# An antibody Fv against a Rhodobacterales helix-turn-helix protein

An arginine near the end of a helix is the landmark of this site, on a helix-turn-helix protein from Rhodobacterales. The binder is an antibody Fv whose heavy chain (HC) and light chain (LC) both reach it. Every statement about binding comes from a computed assessment of a predicted structure, and nothing has been measured.

Target: MSDTAIPRLQFSIAEAAVALDLPQSTLESECRHGRGPTFFTVGRRKYTTVELIREWQAKKIAEAQSESAA

Starting Fv: VH: QVQLQESGPGLVKPSETLSLTCTVSGGSVSSYGWSWIRQPPGKGLEWIGYITRSRLTGYNPSLKSRVTISVDTAKNQFSLNLNSVTAADTAVYYCAREEIIRLRRFRSTVIMDVWGQGTPVTVSS VL: DIVMTQSPLSLPVTPGEPASMSCRSSQSLVDGKGNSYLDWYLQKPGQSPQLLIYLASRRASGVSDRFSGSGSGTNFTLKISRVEAEDVGVYYCMQIFTPHDTFGPGTKVDIK

The two are predicted to dock like this:
Amino acid sequence: MSDTAIPRLQFSIAEAAVALDLPQSTLESECRHGRGPTFFTVGRRKYTTVELIREWQAKKIAEAQSESAA
Amino acid sequence: QVQLQESGPGLVKPSETLSLTCTVSGGSVSSYGWSWIRQPPGKGLEWIGYITRSRLTGYNPSLKSRVTISVDTAKNQFSLNLNSVTAADTAVYYCAREEIIRLRRFRSTVIMDVWGQGTPVTVSS
Amino acid sequence: DIVMTQSPLSLPVTPGEPASMSCRSSQSLVDGKGNSYLDWYLQKPGQSPQLLIYLASRRASGVSDRFSGSGSGTNFTLKISRVEAEDVGVYYCMQIFTPHDTFGPGTKVDIK
Repeated sequence: MSDTAIPRLQFSIAEAAVALDLPQSTLESECRHGRGPTFFTVGRRKYTTVELIREWQAKKIAEAQSESAA
Repeated sequence: QVQLQESGPGLVKPSETLSLTCTVSGGSVSSYGWSWIRQPPGKGLEWIGYITRSRLTGYNPSLKSRVTISVDTAKNQFSLNLNSVTAADTAVYYCAREEIIRLRRFRSTVIMDVWGQGTPVTVSS
Repeated sequence: DIVMTQSPLSLPVTPGEPASMSCRSSQSLVDGKGNSYLDWYLQKPGQSPQLLIYLASRRASGVSDRFSGSGSGTNFTLKISRVEAEDVGVYYCMQIFTPHDTFGPGTKVDIK
């Protein structure tokens, strides 16, 4: 990562979808069903964080490892 | 028990905005997600869209450019706005509660388990 | 786009006898865990829809055990073990697998 770049600490759902390489509608649907990363409201805007995304990814990785064990 | 009641104008002119409100009783609008569904006369059900507890929205692609769903926590209500209506938007409009069902620690889905009574809307000159 | 179909579109029934109807999707509704995202609703005459079955086979709270759902992937069945007069109405299947929900056209159940 760049030594001169200020890391982005929180993301809108559109930004999170891009960062995760997912269609935005797919990420929205996962959140609707309680299977997506946690979002919170600041004013009228909704955000997630790097930490919340990483917590969610850890659950997905654990689930995938459980599925591949045969 | 959560109960839902739709309200709004029964008649809307073409090109205008249809605005409907769903009043939530027996529960908090902040505790659940919510959906809108419609049924044209003599036809089947068509899903319009949802709003989640965290206020994320998703809309039917055929309506997405014209539809907005929002929540008013002070009035314990959620709303549907549909812009630029035509005769094709004539329908009975239903609001519904979205409940998340957790099957396992990392598995869940949504269901629409409580519905309002429906409100008829006619789009006519 | 997922196309949902239902058959028959009209189902005359006799009280006390079993009834069966089907729903088909143009794409698989099953996830990697074997869950099929197919719900069933009943709309009685003059009423709003009510949820009967979710995840293809799970009965919603308060729904009689006379109703059972089965199937996976693209083919689904709703059965009523013993029809009662109050079961008259239109039965809709709905997929909730993709980001936008899609209803089937409905099966209208009427007493013969």

Numbering is sequential along each chain. Antibody residues are marked HC or LC, and unmarked residues belong to the target.

The arginine, Arg32, forms salt bridges with HC Glu98 and LC Asp101, while HC Tyr50 and HC Thr52 pack against it. CDR-H3 hydrogen-bonds along His33, Gly34 and Arg35, and HC Leu56 lies among Ile13, Cys31, Phe39 and Lys46. Each mutant is compared with the baseline, the best design so far.

## HC p.Tyr50Pro and HC p.Leu56Glu

With these mutations the modelled interface deteriorates sharply, and no reliable pose emerges. Both are in CDR-H2. Proline removes the ring that covers Arg32 and hydrogen-bonds to the Glu28 backbone, while glutamate brings charge to a largely hydrophobic patch. Either could be responsible.

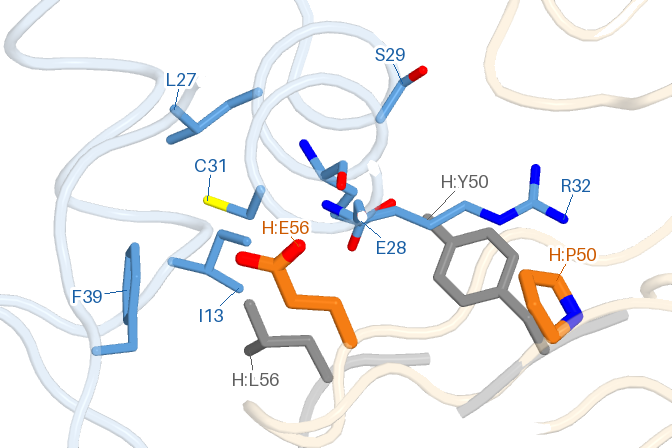
HC p.Tyr50Pro and HC p.Leu56Glu are overlaid on the earlier pose near Glu28, Arg32 and Phe39, with old side chains gray, new ones orange and target residues blue. Here and below, any dashes link polar atoms that lie close in one sampled model; the discussion ignores those that don't recur across predictions.

## LC p.Gly32Asn and LC p.Asp101His

This mutant underperforms badly in silico and cannot be placed with confidence. LC Gly32, in CDR-L1, has no consistent target contact, so suspicion falls on CDR-L3, where histidine cannot replace the charge that LC Asp101 offers Arg32.

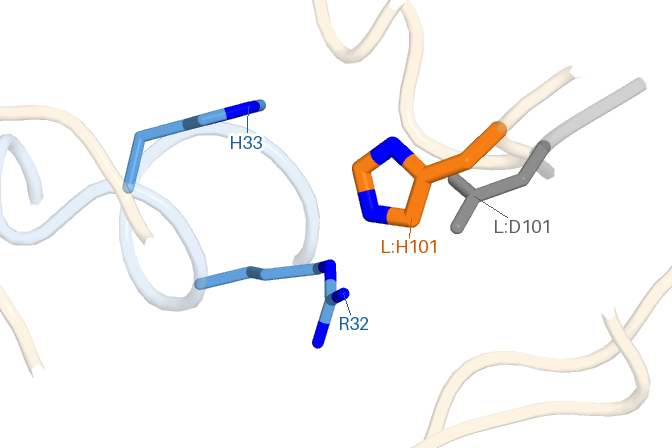
LC p.Asp101His is shown with Arg32 and His33.

## HC p.Thr52Asp and HC p.Ser54Ile

Predicted binding is reduced by this CDR-H2 pair. HC Asp52 only grazes Cys31 and Arg32, whereas the threonine packs against the arginine. HC Ile54 settles on Phe39, which the serine merely brushes, but HC Leu56 loses that ring, perhaps through crowding. The HC Thr109 hydrogen bond to His33 and the HC Val110 contact with Arg32 also disappear.

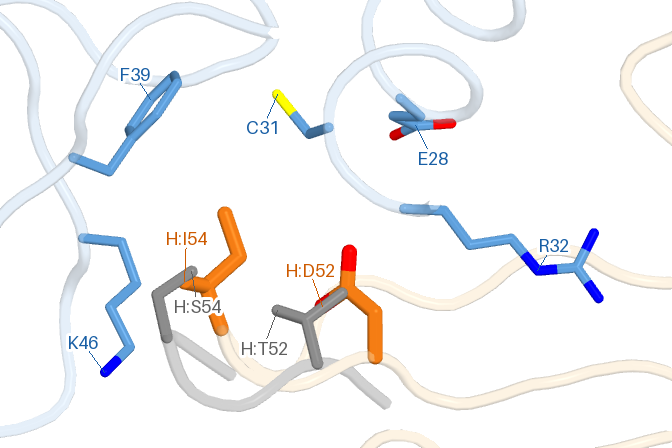
HC p.Thr52Asp and HC p.Ser54Ile appear with Cys31, Arg32 and Phe39.

## HC p.Ser108Asn

Asparagine here leaves predicted binding essentially unchanged. This CDR-H3 position gives up its hydrogen bond to the His33 backbone but keeps those to Gly34 and Arg35. New packing on Gly34, and by HC Phe106 on Arg35, may compensate.

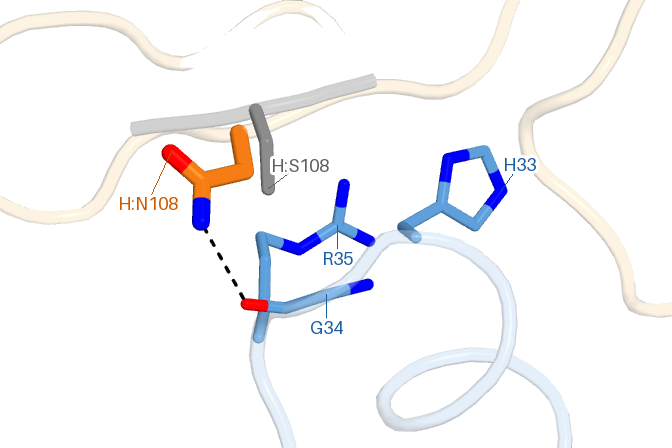
HC p.Ser108Asn lies beside His33, Gly34 and Arg35.

## HC p.Arg107Asn and HC p.Thr109Val

The modelled interaction gets stronger, and this pair enters the baseline. Yet CDR-H3 loses the HC Arg107 salt bridge to Glu63 and the HC Thr109 hydrogen bond to His33, and both replacements make only glancing contact. HC Phe106 gains packing on Ala62, so the loop may sit better against that helix, though the contacts do not fully explain the gain.

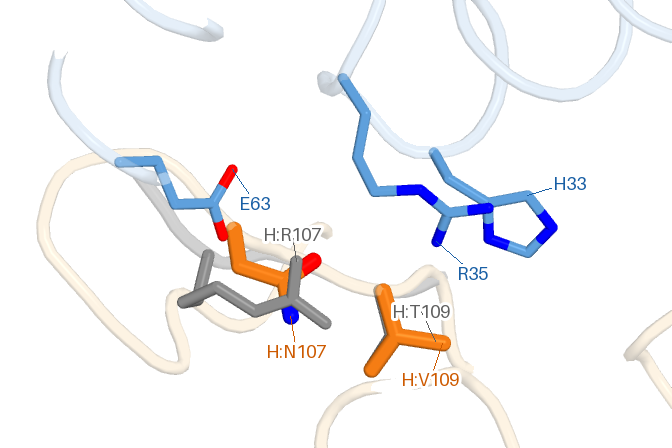
HC p.Arg107Asn and HC p.Thr109Val are drawn with His33, Arg35 and Glu63.

## LC p.Gly32Ser

Serine makes no appreciable difference in silico. Like the glycine, it forms no lasting contact with the target from CDR-L1.

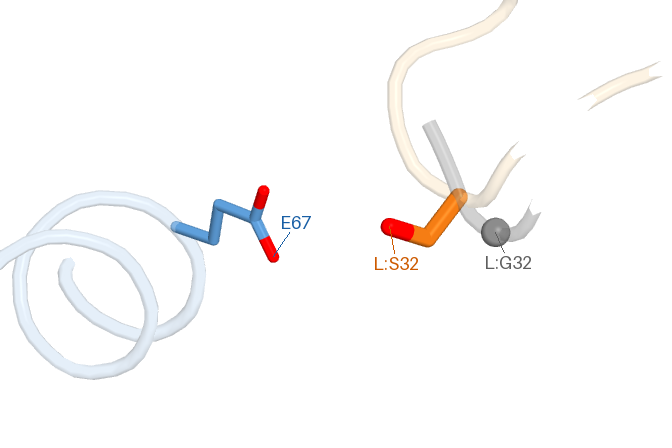
LC p.Gly32Ser is shown with Glu67.

## HC p.Ile100Met and HC p.Asn107His

Predicted binding holds level with these CDR-H3 mutations. The longer HC Met100 packs against His33 and Gly34, which isoleucine hardly reaches, and HC His107 stays as marginal to Arg35 and Glu63 as the asparagine. The added packing brings no net benefit.

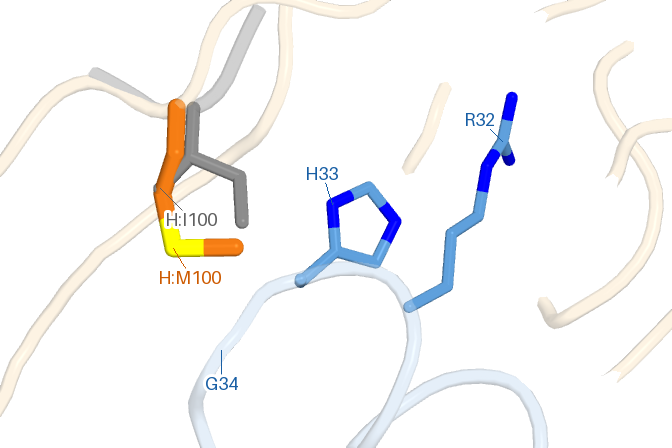
HC p.Ile100Met appears with Arg32, His33 and Gly34.

## HC p.Arg55Gln and LC p.Asp101Tyr

Here the modelled interaction gets much weaker. HC Gln55 still rests on Lys46 but loses the backbone hydrogen bond, and HC Leu56 slips off Ile13. LC Tyr101 packs against Arg32 in place of the salt bridge. Both mutants lacking this aspartate fare badly, which suggests its charge matters, although each carries another mutation.

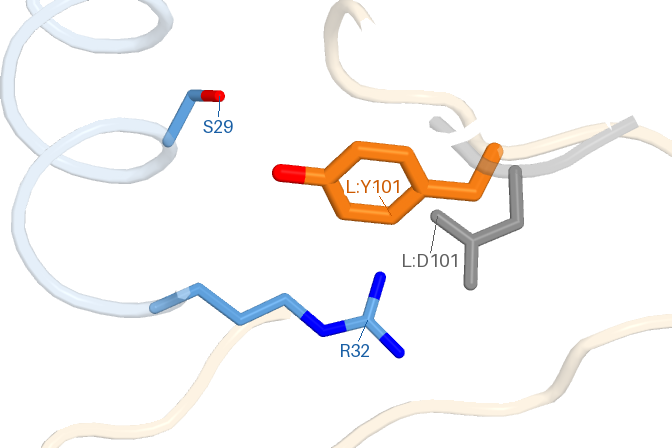
LC p.Asp101Tyr is drawn with Ser29 and Arg32.

## HC p.Tyr50Pro and HC p.Ile100Trp

This combination performs about as well as the baseline in silico. HC Pro50 still contacts Arg32, and HC Trp47 and HC Glu98 now pack there too. HC Trp100 covers His33 and Gly34 and hydrogen-bonds to the Arg32 backbone, far more than isoleucine manages. Proline is therefore tolerable in this setting, possibly because the tryptophan offsets a cost.

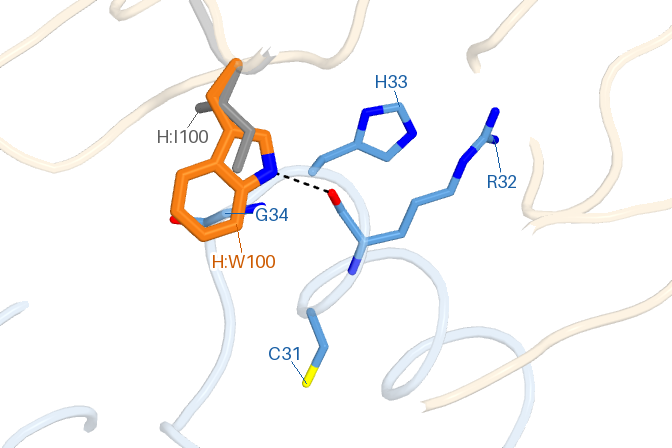
HC p.Ile100Trp is shown with Arg32, His33 and Gly34.

## LC p.Gly32Arg

Predicted binding is again effectively unchanged. Even a long, charged side chain finds no regular partner from this position, which seems to lie outside the interface.

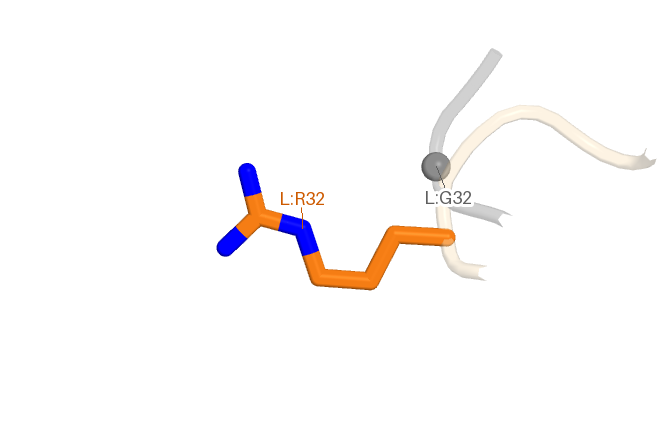
LC p.Gly32Arg is shown with no target residue near enough to draw.

## HC p.Arg55Gly and HC p.Glu98Asp

The modelled interface improves, and both mutations are carried forward. HC Gly55 gives up the arginine's packing and backbone hydrogen bond to Lys46, while HC Asp98 keeps the Arg32 salt bridge with a shorter side chain. CDR-L3 engages more fully: the backbones of LC Ile96 and LC Phe97 hydrogen-bond to His33 and Ser29 respectively, and LC Pro99 packs on Glu28, although LC Lys33 loses packing on Glu63. The shorter acid may draw the helix closer, or removing a positive charge beside Lys46 may help. The pair cannot separate these ideas.

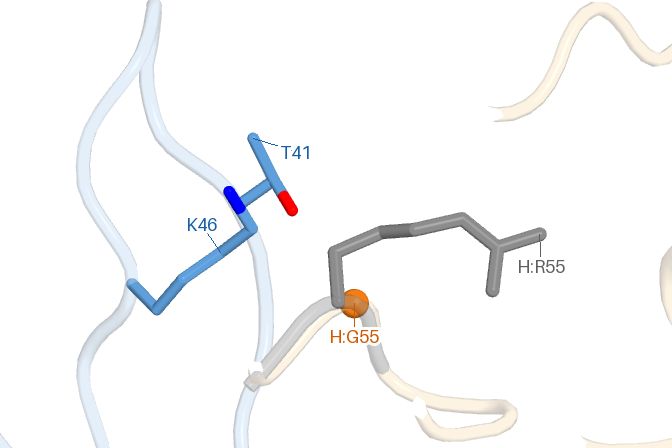
HC p.Arg55Gly appears with Thr41 and Lys46.

## HC p.Tyr50Lys and HC p.Ser54Gly

Predicted binding is greatly reduced, with no dependable pose. Lysine puts a positive charge where the tyrosine lies against Arg32, a plausible source of repulsion. Glycine removes the side chain that, in this baseline, packs on Phe39, and may also loosen CDR-H2.

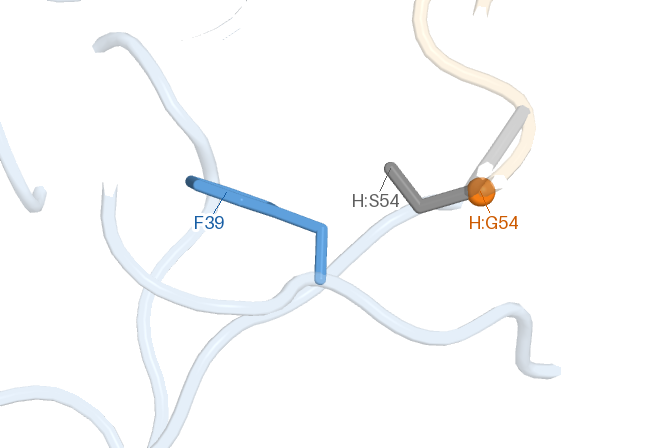
HC p.Ser54Gly is overlaid on the earlier pose beside Phe39.

## HC p.Leu56Glu

On its own, this mutation makes the modelled interface deteriorate severely. Leucine contacts Ile13, Cys31, Phe39 and Lys46, whereas glutamate retains only Phe39. Burying a carboxylate among nonpolar groups is probably too costly, even with a lysine nearby. This mutation could have been enough to account for the first mutant's outcome.

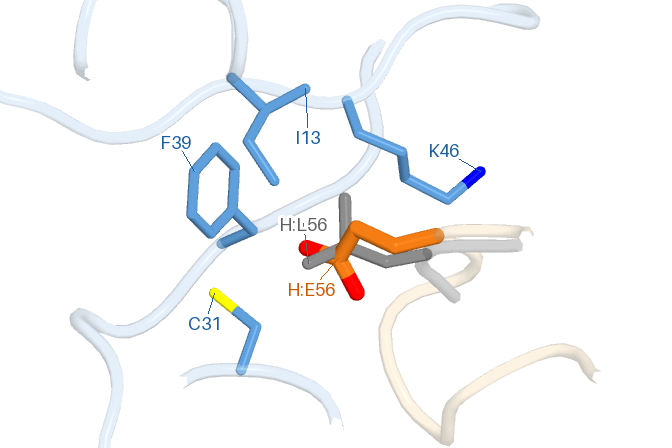
HC p.Leu56Glu is drawn with Ile13, Cys31, Phe39 and Lys46.

## HC p.Thr52Val and HC p.Ser108Thr

The mutant underperforms the baseline in silico. HC Val52 packs on Arg32, which the threonine by now only skims, and HC Thr108 preserves the serine's hydrogen bonds to His33, Gly34 and Arg35. These contacts do not explain the loss.

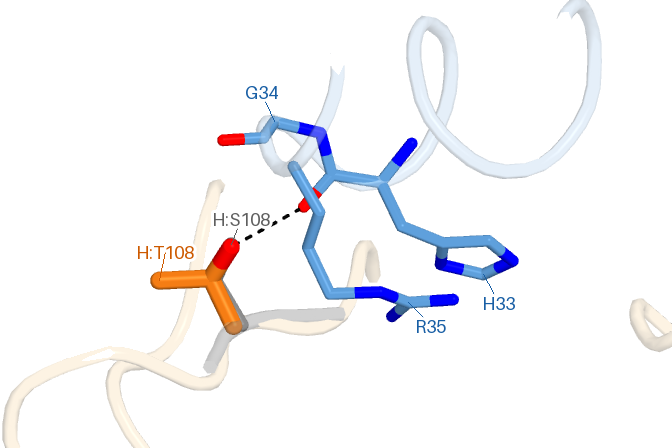
HC p.Ser108Thr is shown with His33, Gly34 and Arg35.

## HC p.Tyr50Asn and HC p.Thr52Ser

The modelled interaction becomes far weaker, and the pose is uncertain. Asparagine replaces the ring against Arg32, and serine trims a residue already at the fringe of Cys31 and Arg32. Together, these small polar side chains may leave the arginine poorly enclosed.

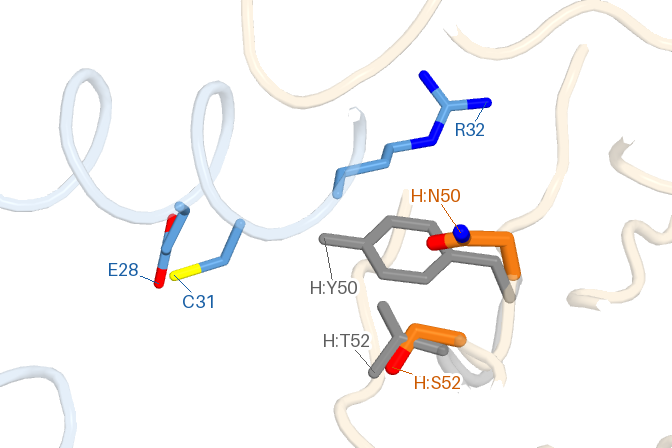
HC p.Tyr50Asn and HC p.Thr52Ser appear with Glu28, Cys31 and Arg32.

## HC p.Ser54Asp

Predicted binding is improved, and the aspartate joins the baseline. It keeps the serine's packing on Phe39 and adds a hydrogen bond to that residue's backbone. A short carboxylate is a good acceptor for an exposed main-chain amide, which likely explains the gain from this single mutation.

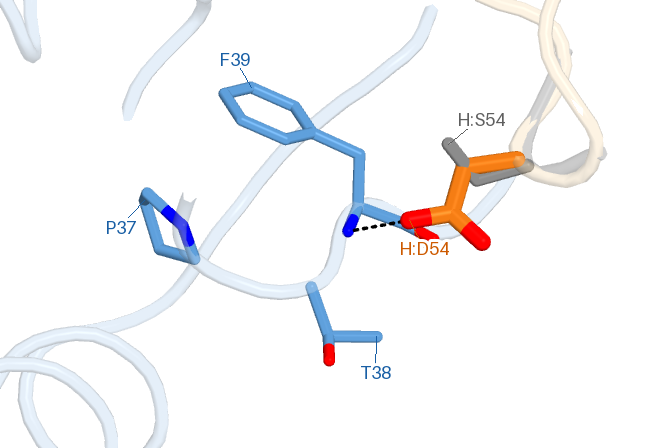
HC p.Ser54Asp lies beside Pro37, Thr38 and Phe39.

## HC p.Leu56Met

With methionine, the modelled interaction gets weaker. It retains Ile13, Phe39 and Lys46 but loses Cys31, and HC Ser108 loses its hydrogen bond to the Gly34 backbone. Hydrophobicity alone seems insufficient, and leucine's branched shape probably fits this patch better.

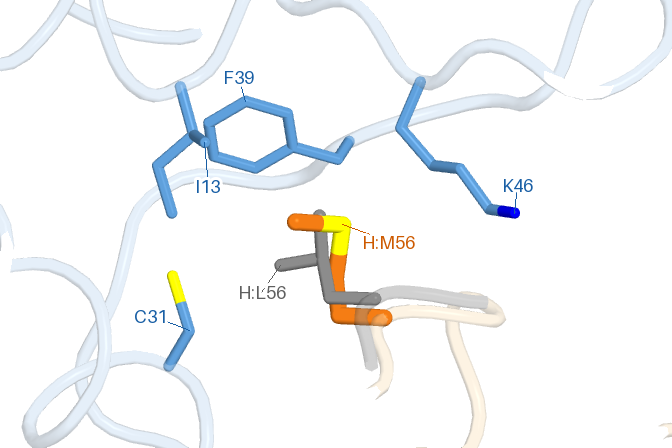
HC p.Leu56Met is drawn with Ile13, Cys31, Phe39 and Lys46.

## The final design

The best design carries HC p.Ser54Asp, HC p.Arg55Gly, HC p.Glu98Asp, HC p.Arg107Asn and HC p.Thr109Val. It far outperforms the starting Fv in silico, and its interface is predicted with confidence.

Final Fv: VH: QVQLQESGPGLVKPSETLSLTCTVSGGSVSSYGWSWIRQPPGKGLEWIGYITRDGLTGYNPSLKSRVTISVDTAKNQFSLNLNSVTAADTAVYYCARDEIIRLRRFNSVVIMDVWGQGTPVTVSS VL: DIVMTQSPLSLPVTPGEPASMSCRSSQSLVDGKGNSYLDWYLQKPGQSPQLLIYLASRRASGVSDRFSGSGSGTNFTLKISRVEAEDVGVYYCMQIFTPHDTFGPGTKVDIK

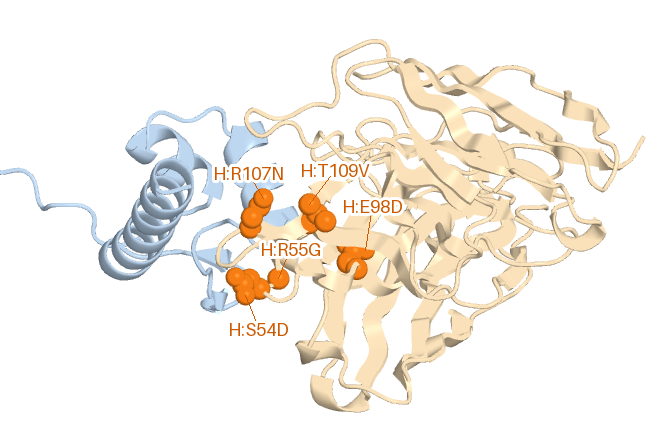
The final complex has the target in pale blue, the binder in pale orange and the side chains that differ from the start as orange spheres.

## What the predictions favor

The predictions favor surrounding Arg32 with acids, HC Asp98 and LC Asp101, and nonpolar packing from HC Tyr50, HC Val110 and LC Ile96. On the patch formed by Ile13, Cys31, Phe39 and Lys46, they prefer HC Leu56, with HC Asp54 alongside to bond to the Phe39 backbone. These two positions have the clearest evidence from single mutations.

The stretch from His33 to Arg35 suits a small hydrogen-bonding residue such as HC Ser108, where asparagine also serves. Along the helix bearing Lys59 to Glu67, the final model uses HC Phe106 for packing, and LC Lys33 and HC Arg104 to meet the glutamates, though none of these is tested by mutation. LC Gly32 tolerates serine or arginine without benefit, and extra bulk at HC Ile100 brings no net gain in the pairs tried.

The predictions argue against glutamate or methionine in place of HC Leu56. On the evidence of paired mutations only, they also argue against removing the charge of LC Asp101, putting lysine or asparagine in place of HC Tyr50, or replacing HC Thr52.